# Designing a minibinder against an aspartyl protease from Nostocales

Target sequence: MELALLVLLMALVIHFPRKSGPARVQRGNSLTPRIEVTFNDDHKEEMILDTGASVTTITQNMAKTLKVKPVGEAVFTLADNKQVKMPLAEVESIEVGGAKVENVLVAIGNVPLLGQSFFGNHEVIIKRDVVEFRE

Starting binder sequence: EDFFEKSPKAKELIEKMKNAKSKKELLKLAQELVEELEKNAKDGEVAEFMYFKHKNILYVIVFSKLVRKDKDGNTVIRFGQLAFRVKLDD

Here is the predicted structure of the unmutated complex.
Amino acid sequence: MELALLVLLMALVIHFPRKSGPARVQRGNSLTPRIEVTFNDDHKEEMILDTGASVTTITQNMAKTLKVKPVGEAVFTLADNKQVKMPLAEVESIEVGGAKVENVLVAIGNVPLLGQSFFGNHEVIIKRDVVEFRE
Amino acid sequence: EDFFEKSPKAKELIEKMKNAKSKKELLKLAQELVEELEKNAKDGEVAEFMYFKHKNILYVIVFSKLVRKDKDGNTVIRFGQLAFRVKLDD
């Protein structure tokens, strides 16, 4: 699948089931919200739900385990015009609470963050113990 | 709410980005769009963009989001995302 089509799929193909229940959020001792994410239909990881992240990020170890497809290096331009560079890769799918996105771009970094690139053009409500997705 | 259609200038920039013919032009327009969105942003509204090159195509993704609290104290986030591309050379 061409990368241009993958970008369109991220924007157009995200389908949240209308009747799917909320995704469970765990806060542990640190109150940092964590959520279970399924990659490639078979690999589960606990990720930090990070509304400040524009792109979903995985660790180097996760990238090896998932055998991700490298796509190059992304350059992010922040509000203060500072640029940040991160390796970019493609995973086959990401699923959270019944919501599944295929052919997803992820950055490779130090911390597993679930970010905006998964959420697309949706509204997300973060409650203490659950995350709800709305159109 | 239309993050990307808040102003006539933002709408104009988006149309120009759809028709951009070079990396320089598309990145310039992306920066101008983010600046326009930030100029009219309310508290909790953020805009930024990223770009990457793959197989001789430059991809630019513009992100915008609004973060607020509802009356029960829950965090509510509305996301916006647009993607653009330009072929770099033959």

Nothing here is measured: every structure and every effect on binding is a model's prediction.

## Glu48Ile

Could Glu48Ile give the binder a tighter hold on the target? No, the predicted hold is far looser. Glu48, on the binder's first strand, hydrogen-bonds to the target's Ser54. Isoleucine's side chain cannot make that bond, which may be why the model no longer places the binder reliably. The starting design remains the baseline, the best design so far.

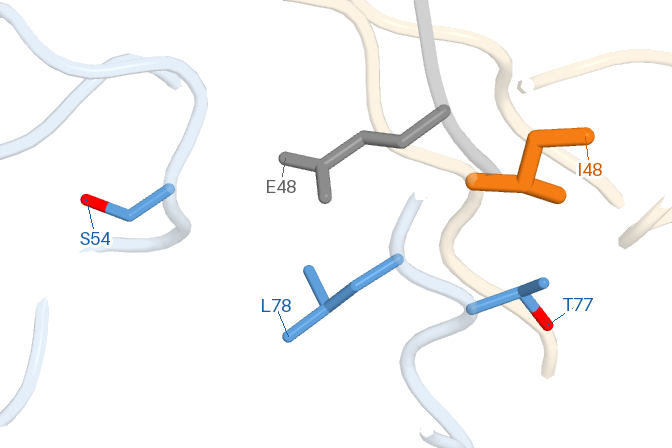
Glu48Ile near the target's Ser54, Thr77 and Leu78, with the old side chain gray, the new one orange and target residues blue. In every panel, a dashed line is a polar contact in that particular model; the description keeps to bonds found in a majority of the models.

## Lys65Arg

Were the binder to carry Lys65Arg, how would it fare against the baseline? It is predicted to do better, and becomes the new baseline. On the second strand, lysine hydrogen-bonds to the backbone of the target's Thr51. Arginine keeps that bond, rests against Gly52, and adds bonds to the target's Gly52 backbone, Ser54 and Gln116. Its broad guanidinium group probably suits a loop offering several acceptors close together.

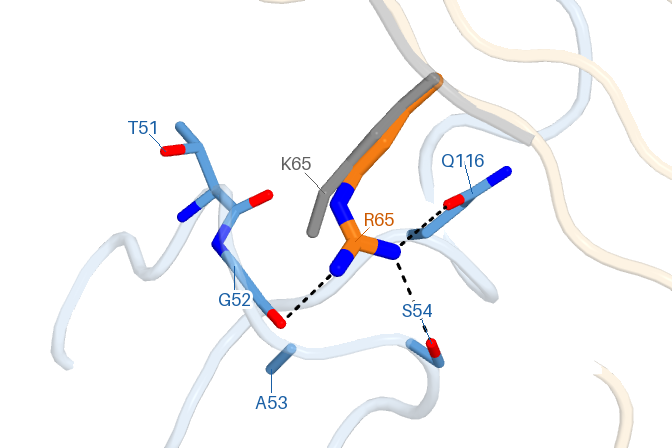
Lys65Arg with the target's Thr51, Gly52, Ser54 and Gln116.

## Arg65Leu

Would Arg65Leu strengthen how the binder grips the target? No, the predicted grip weakens sharply, and the binder's placement becomes uncertain. Leucine is shorter and has no side-chain donor, so it presumably cannot replace arginine's bonds to the target's Thr51 to Ser54 loop. Arg65 stays.

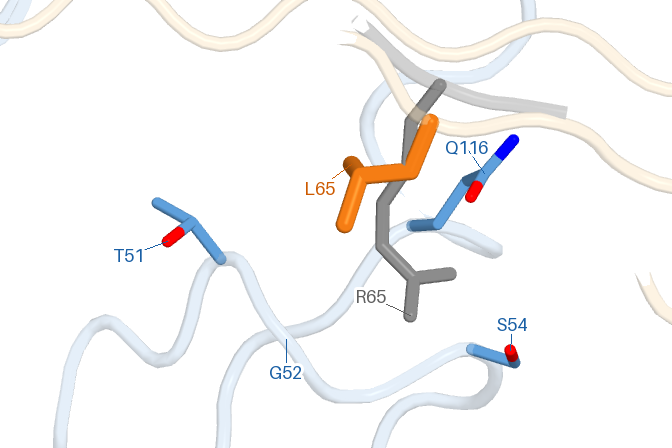
Arg65Leu, laid onto the earlier design's pose, beside the target's Thr51, Gly52, Ser54 and Gln116.

## Arg65Tyr/Asn74Trp/Gly80His

Could Arg65Tyr/Asn74Trp/Gly80His tighten the hold? No, the modelled hold is much looser, with no dependable binding arrangement. Besides removing arginine's bonds, this candidate enlarges two third-strand residues: Asn74, which touches the target's Lys127, and Gly80, whose backbone bonds to the target's Gln116. Losing arginine is a plausible cause, but the substitutions come together, and none is kept.

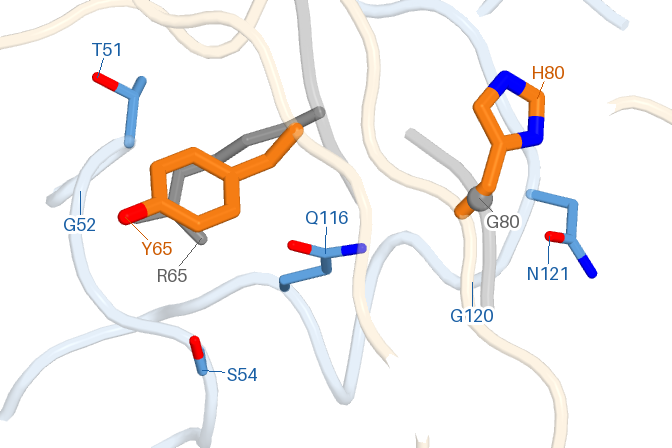
Arg65Tyr and Gly80His, laid onto the earlier design's pose, near the target's Thr51, Ser54, Gln116 and Asn121.

## Tyr51His

How would a binder with Tyr51His compare with the baseline? It is expected to bind better, and is carried forward. Both first-strand residues pair backbone to backbone with the target's Val75 and lie against it. Elsewhere, the binder's Glu48 gains contact with the target's Leu78, while Arg65 loses its bond to Gln116. These small shifts do not clearly explain the gain.

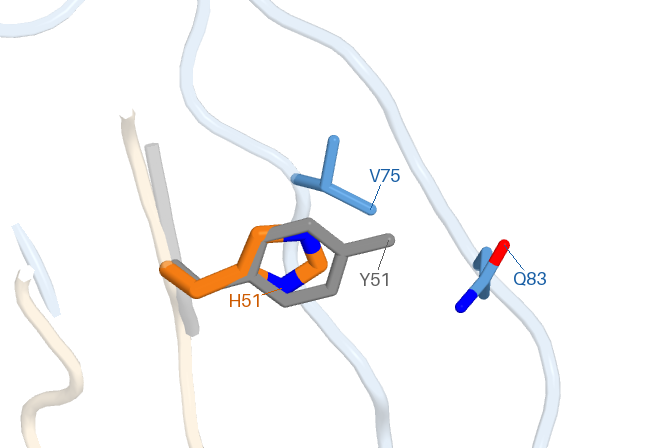
Tyr51His beside the target's Val75 and Gln83.

## His51Val

Would His51Val strengthen the grip? No, computed binding is far weaker, so His51 stays. The backbone bond to the target's Val75 survives, but the side-chain contact disappears, and new contacts elsewhere do not compensate. A flat ring, whether tyrosine or histidine, seems to cover Val75 in a way the short, branched valine cannot.

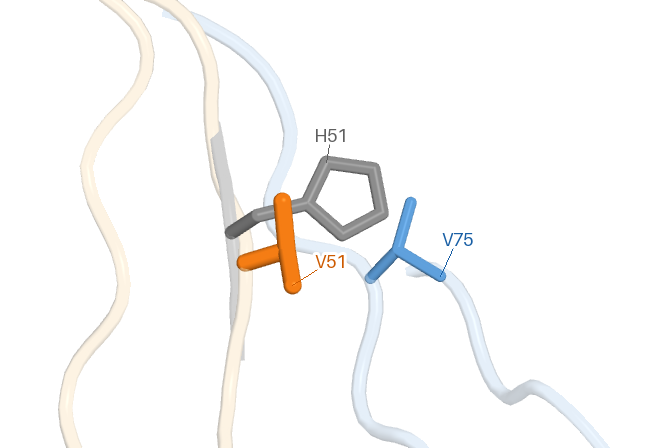
His51Val next to the target's Val75.

## Phe63Tyr

Could Phe63Tyr give a tighter hold? No, the predicted hold stays similar, and the baseline keeps Phe63. Either ring sits on the second strand against the target's Ser54 and Gln116. The added hydroxyl finds no bonding partner on the target, which suggests that the ring itself does the work.

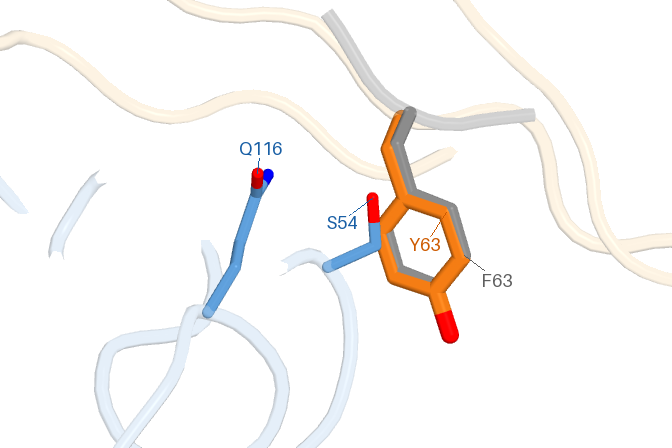
Phe63Tyr with the target's Ser54 and Gln116.

## Gly80His

With Gly80His alone, how would the binder fare? The model puts it on par with the baseline, which keeps glycine. Position 80 bonds to the target's Gln116 through its backbone, and histidine does this too. Its tolerance here points to Arg65Tyr or Asn74Trp as the likelier trouble in the earlier combination.

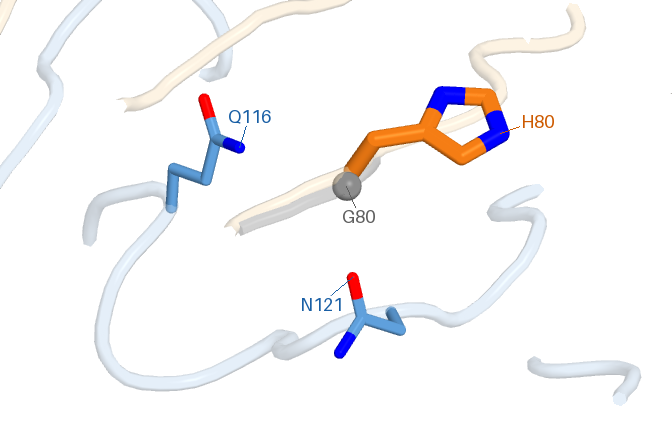
Gly80His near the target's Gln116 and Asn121.

## Ser64Asn

Would Ser64Asn firm up the grip? No, predicted binding stays roughly where it is, and Ser64 is retained. This second-strand position also reaches the target's Gln116 through its backbone, so exchanging small polar side chains probably matters little.

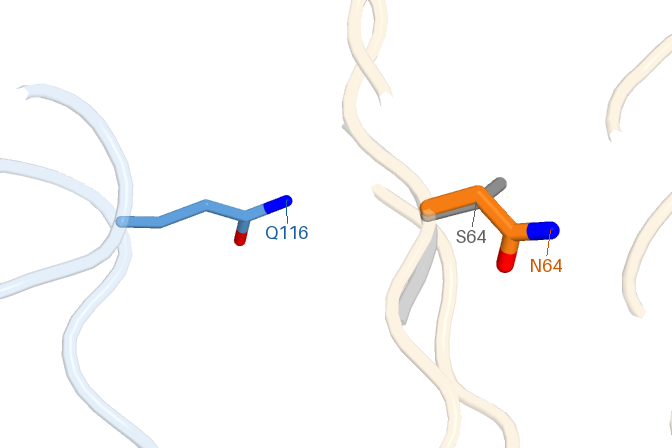
Ser64Asn beside the target's Gln116.

## Phe52Ser

Could Phe52Ser make the binder hold more tightly? No, the computed hold is looser, so Phe52 stays. From the first strand, phenylalanine fills a hydrophobic patch formed by the target's Val71, Leu88 and Leu105. Serine instead touches the target's Ala74 and bonds to the Glu73 backbone, apparently a poor trade for burying that greasy surface.

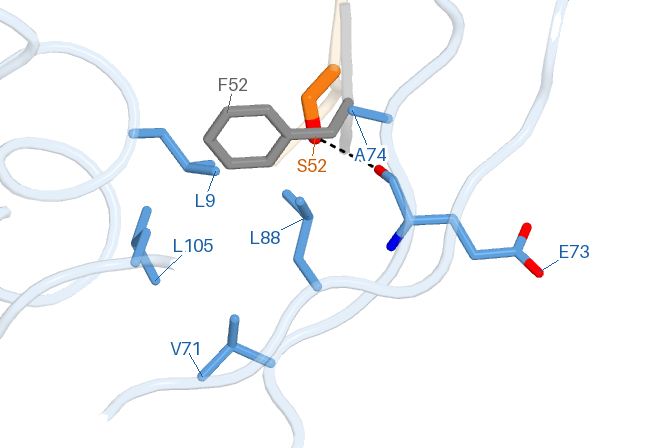
Phe52Ser among the target's Val71, Glu73, Ala74, Leu88 and Leu105.

## Glu38Gln/Phe49Tyr/Phe79Val

Were the binder to carry Glu38Gln/Phe49Tyr/Phe79Val, how would it compare? It is predicted to outperform the baseline, and all three substitutions are kept.

In the binder's second helix, Glu38 touches the target's Ala79, whereas glutamine makes no lasting contact. On the first strand, Tyr49 preserves phenylalanine's backbone pairing and side-chain contact with the target's Thr77. On the third strand, Val79 keeps contact with the target's Gln116 and adds Ser117, but gives up Phe119, Val124 and a backbone bond to His122. The binder's Arg78 also comes to lie against the target's Glu123. The contacts offer no clear reason for the gain, and no single substitution can be credited.

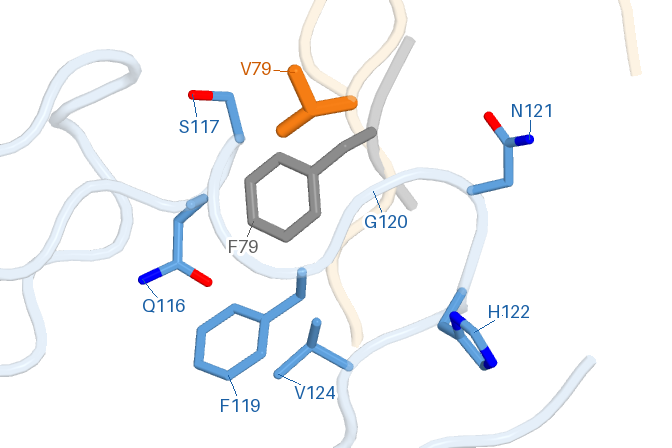
Phe79Val with the target's Gln116, Ser117, Phe119, His122 and Val124.

## Glu48Trp

Would Glu48Trp strengthen the grip? No, the model predicts a much weaker one, and Glu48 stays. Tryptophan still bonds to the target's Ser54 and touches Leu78, and now presses against Ser54 too. However, the binder's Phe63 loses the target's Val55, and Arg65 loses its bond to the Gly52 backbone. The bulky ring may disturb these neighbours, and it also removes a negative charge.

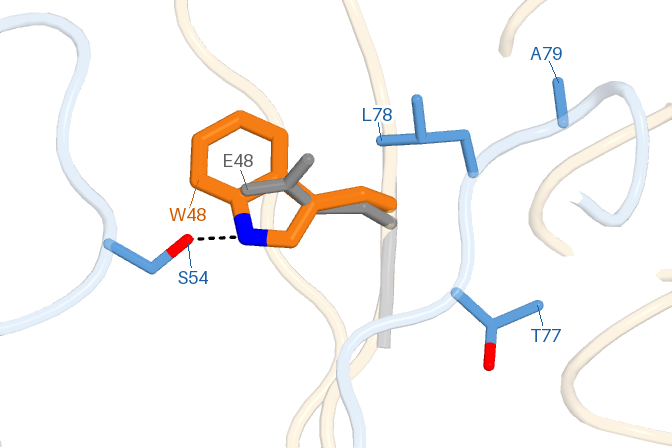
Glu48Trp near the target's Ser54, Thr77, Leu78 and Ala79.

## Phe52Met

Could Phe52Met tighten the hold? No, the predicted hold loosens, and the baseline is unchanged. Methionine touches the target's Val71, Gly72 and Ala74 but misses Leu88 and Leu105, and the binder's His54 loses its close fit against Val71. Being hydrophobic is seemingly not enough, since serine and methionine both miss the leucines that the ring reaches.

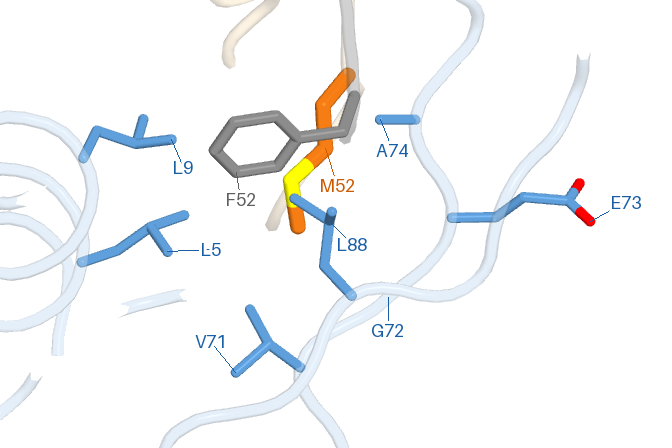
Phe52Met among the target's Val71, Gly72, Ala74 and Leu88.

## Glu48Ser/Tyr49Pro/His54Arg

How would Glu48Ser/Tyr49Pro/His54Arg fare against the baseline? It is expected to do far worse, and is set aside. All three substitutions lie on the first strand. Ser48 keeps the bond to the target's Ser54 but loses Leu78. Pro49 still pairs with the target's Thr77, although proline generally suits strands poorly. Arg54 gives up histidine's contact and hydrogen bond with the target's Val71 and touches Leu5 instead. Any of these could contribute.

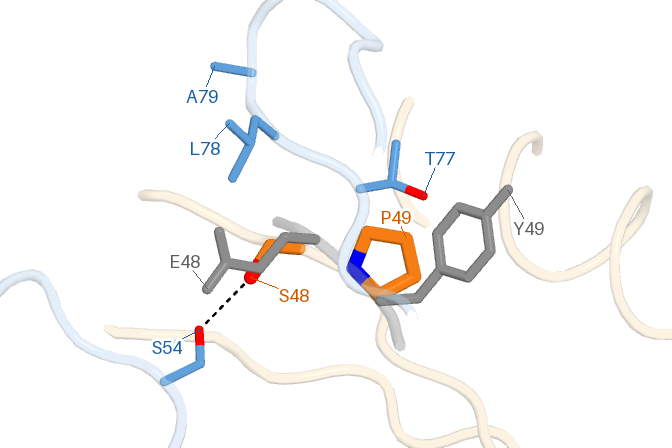
Glu48Ser and Tyr49Pro beside the target's Ser54, Thr77 and Leu78.

## Phe52Lys

Would Phe52Lys improve the grip? No, the predicted grip is far weaker, so Phe52 remains. The binder shifts position, and lysine leaves the target's Leu88 and Leu105 to touch Leu5 and Ala74 and bond to the backbones of Val71 and Glu73. A charged tip is probably especially unwelcome in this hydrophobic patch, and the new hydrogen bonds do not make up for it.

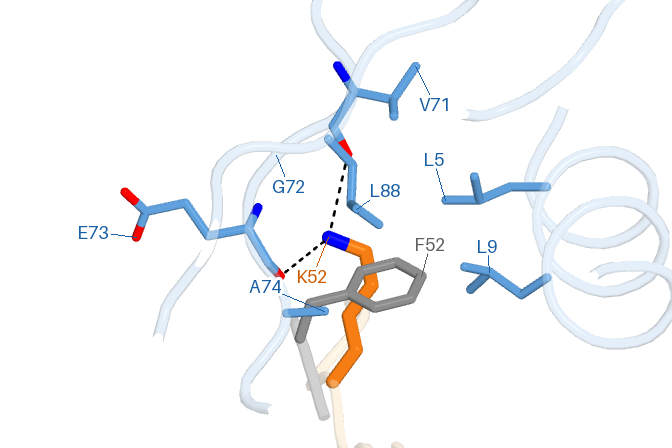
Phe52Lys among the target's Leu5, Val71, Glu73, Ala74 and Leu88.

## Glu48Ser

Could Glu48Ser by itself give a tighter hold? No, the modelled hold is looser, and glutamate stays. Serine keeps both the bond to the target's Ser54 and the contact with Leu78, though the binder's His54 and Phe63 lose their close fits against the target's Val71 and Val55. Since tryptophan also keeps the bond and does poorly, glutamate's charge or flexible reach may matter. The loss is milder than with Tyr49Pro/His54Arg added, implying that this pair carries its own cost.

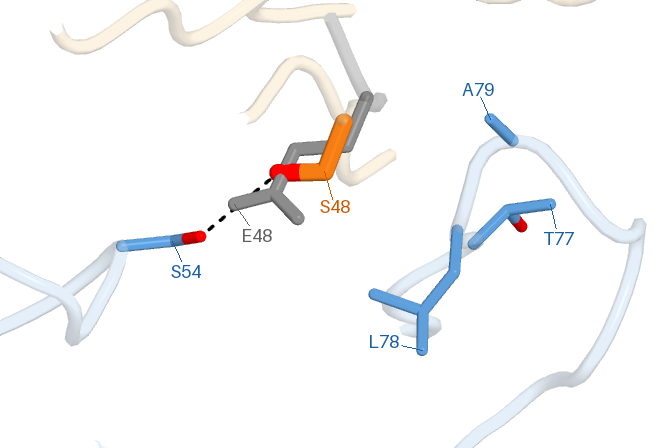
Glu48Ser near the target's Ser54, Thr77 and Leu78.

## Ile77Val

Were the binder to carry Ile77Val, how would it fare? It is predicted to bind better, and becomes the baseline. On the third strand, valine keeps isoleucine's backbone pairing with the target's Val124 and its contacts with Thr51 and Gln116, but no longer reaches Ile126. The binder's Phe63 gains contact with the target's Ser117, and Arg65 with Gln116, while the binder's Gln81 leaves the target's Leu12. Trimming one carbon may let the second strand settle closer.

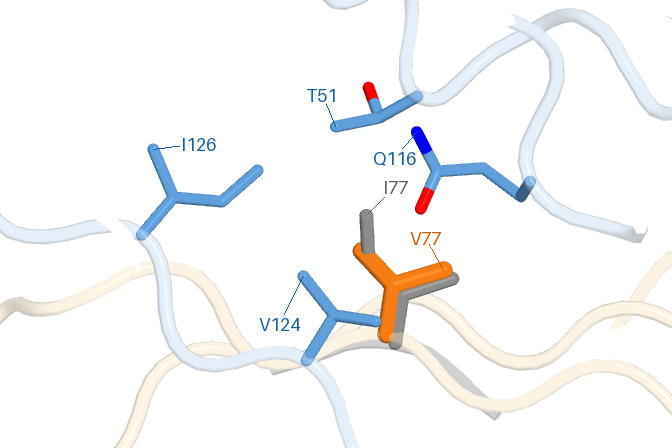
Ile77Val with the target's Thr51, Gln116, Val124 and Ile126.

## What this target wants from a binder

The best design overall carries Glu38Gln/Phe49Tyr/Tyr51His/Lys65Arg/Ile77Val/Phe79Val. It is predicted to bind far better than the starting design, and its interface is modelled with confidence.

Final binder sequence: EDFFEKSPKAKELIEKMKNAKSKKELLKLAQELVEELQKNAKDGEVAEYMHFKHKNILYVIVFSRLVRKDKDGNTVVRVGQLAFRVKLDD

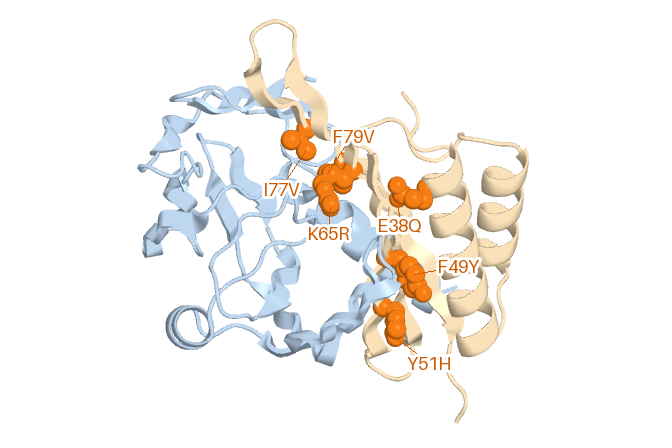
The whole final complex, with the target pale blue, the binder pale orange and side chains that differ from the start as orange spheres.

The predictions favor a binder that pairs with two target strands. Binder positions 49 and 51 make backbone bonds to the target's Thr77 and Val75, while binder positions 75 and 77 do so with Ile126 and Val124. Along these strands, the model prefers a ring at 51, with histidine ahead of tyrosine, and valine over isoleucine at 77.

Between the pairings, the target's Thr51 to Ser54 loop appears to want polar partners: arginine at binder position 65 and glutamate at 48. The hydrophobic patch around the target's Val71, Leu88 and Leu105 is best served by phenylalanine at 52. The binder's Arg68 also forms a salt bridge with the target's Glu123, though no candidate tests it.

Positions 63, 64 and 80 tolerate the substitutions tried, without predicted gain. Gln38, Tyr49 and Val79 are supported only as a set. The predictions argue against leucine at 65, valine at 51, isoleucine, tryptophan or serine at 48, and replacing the ring at 52 with a small, flexible or, above all, charged side chain.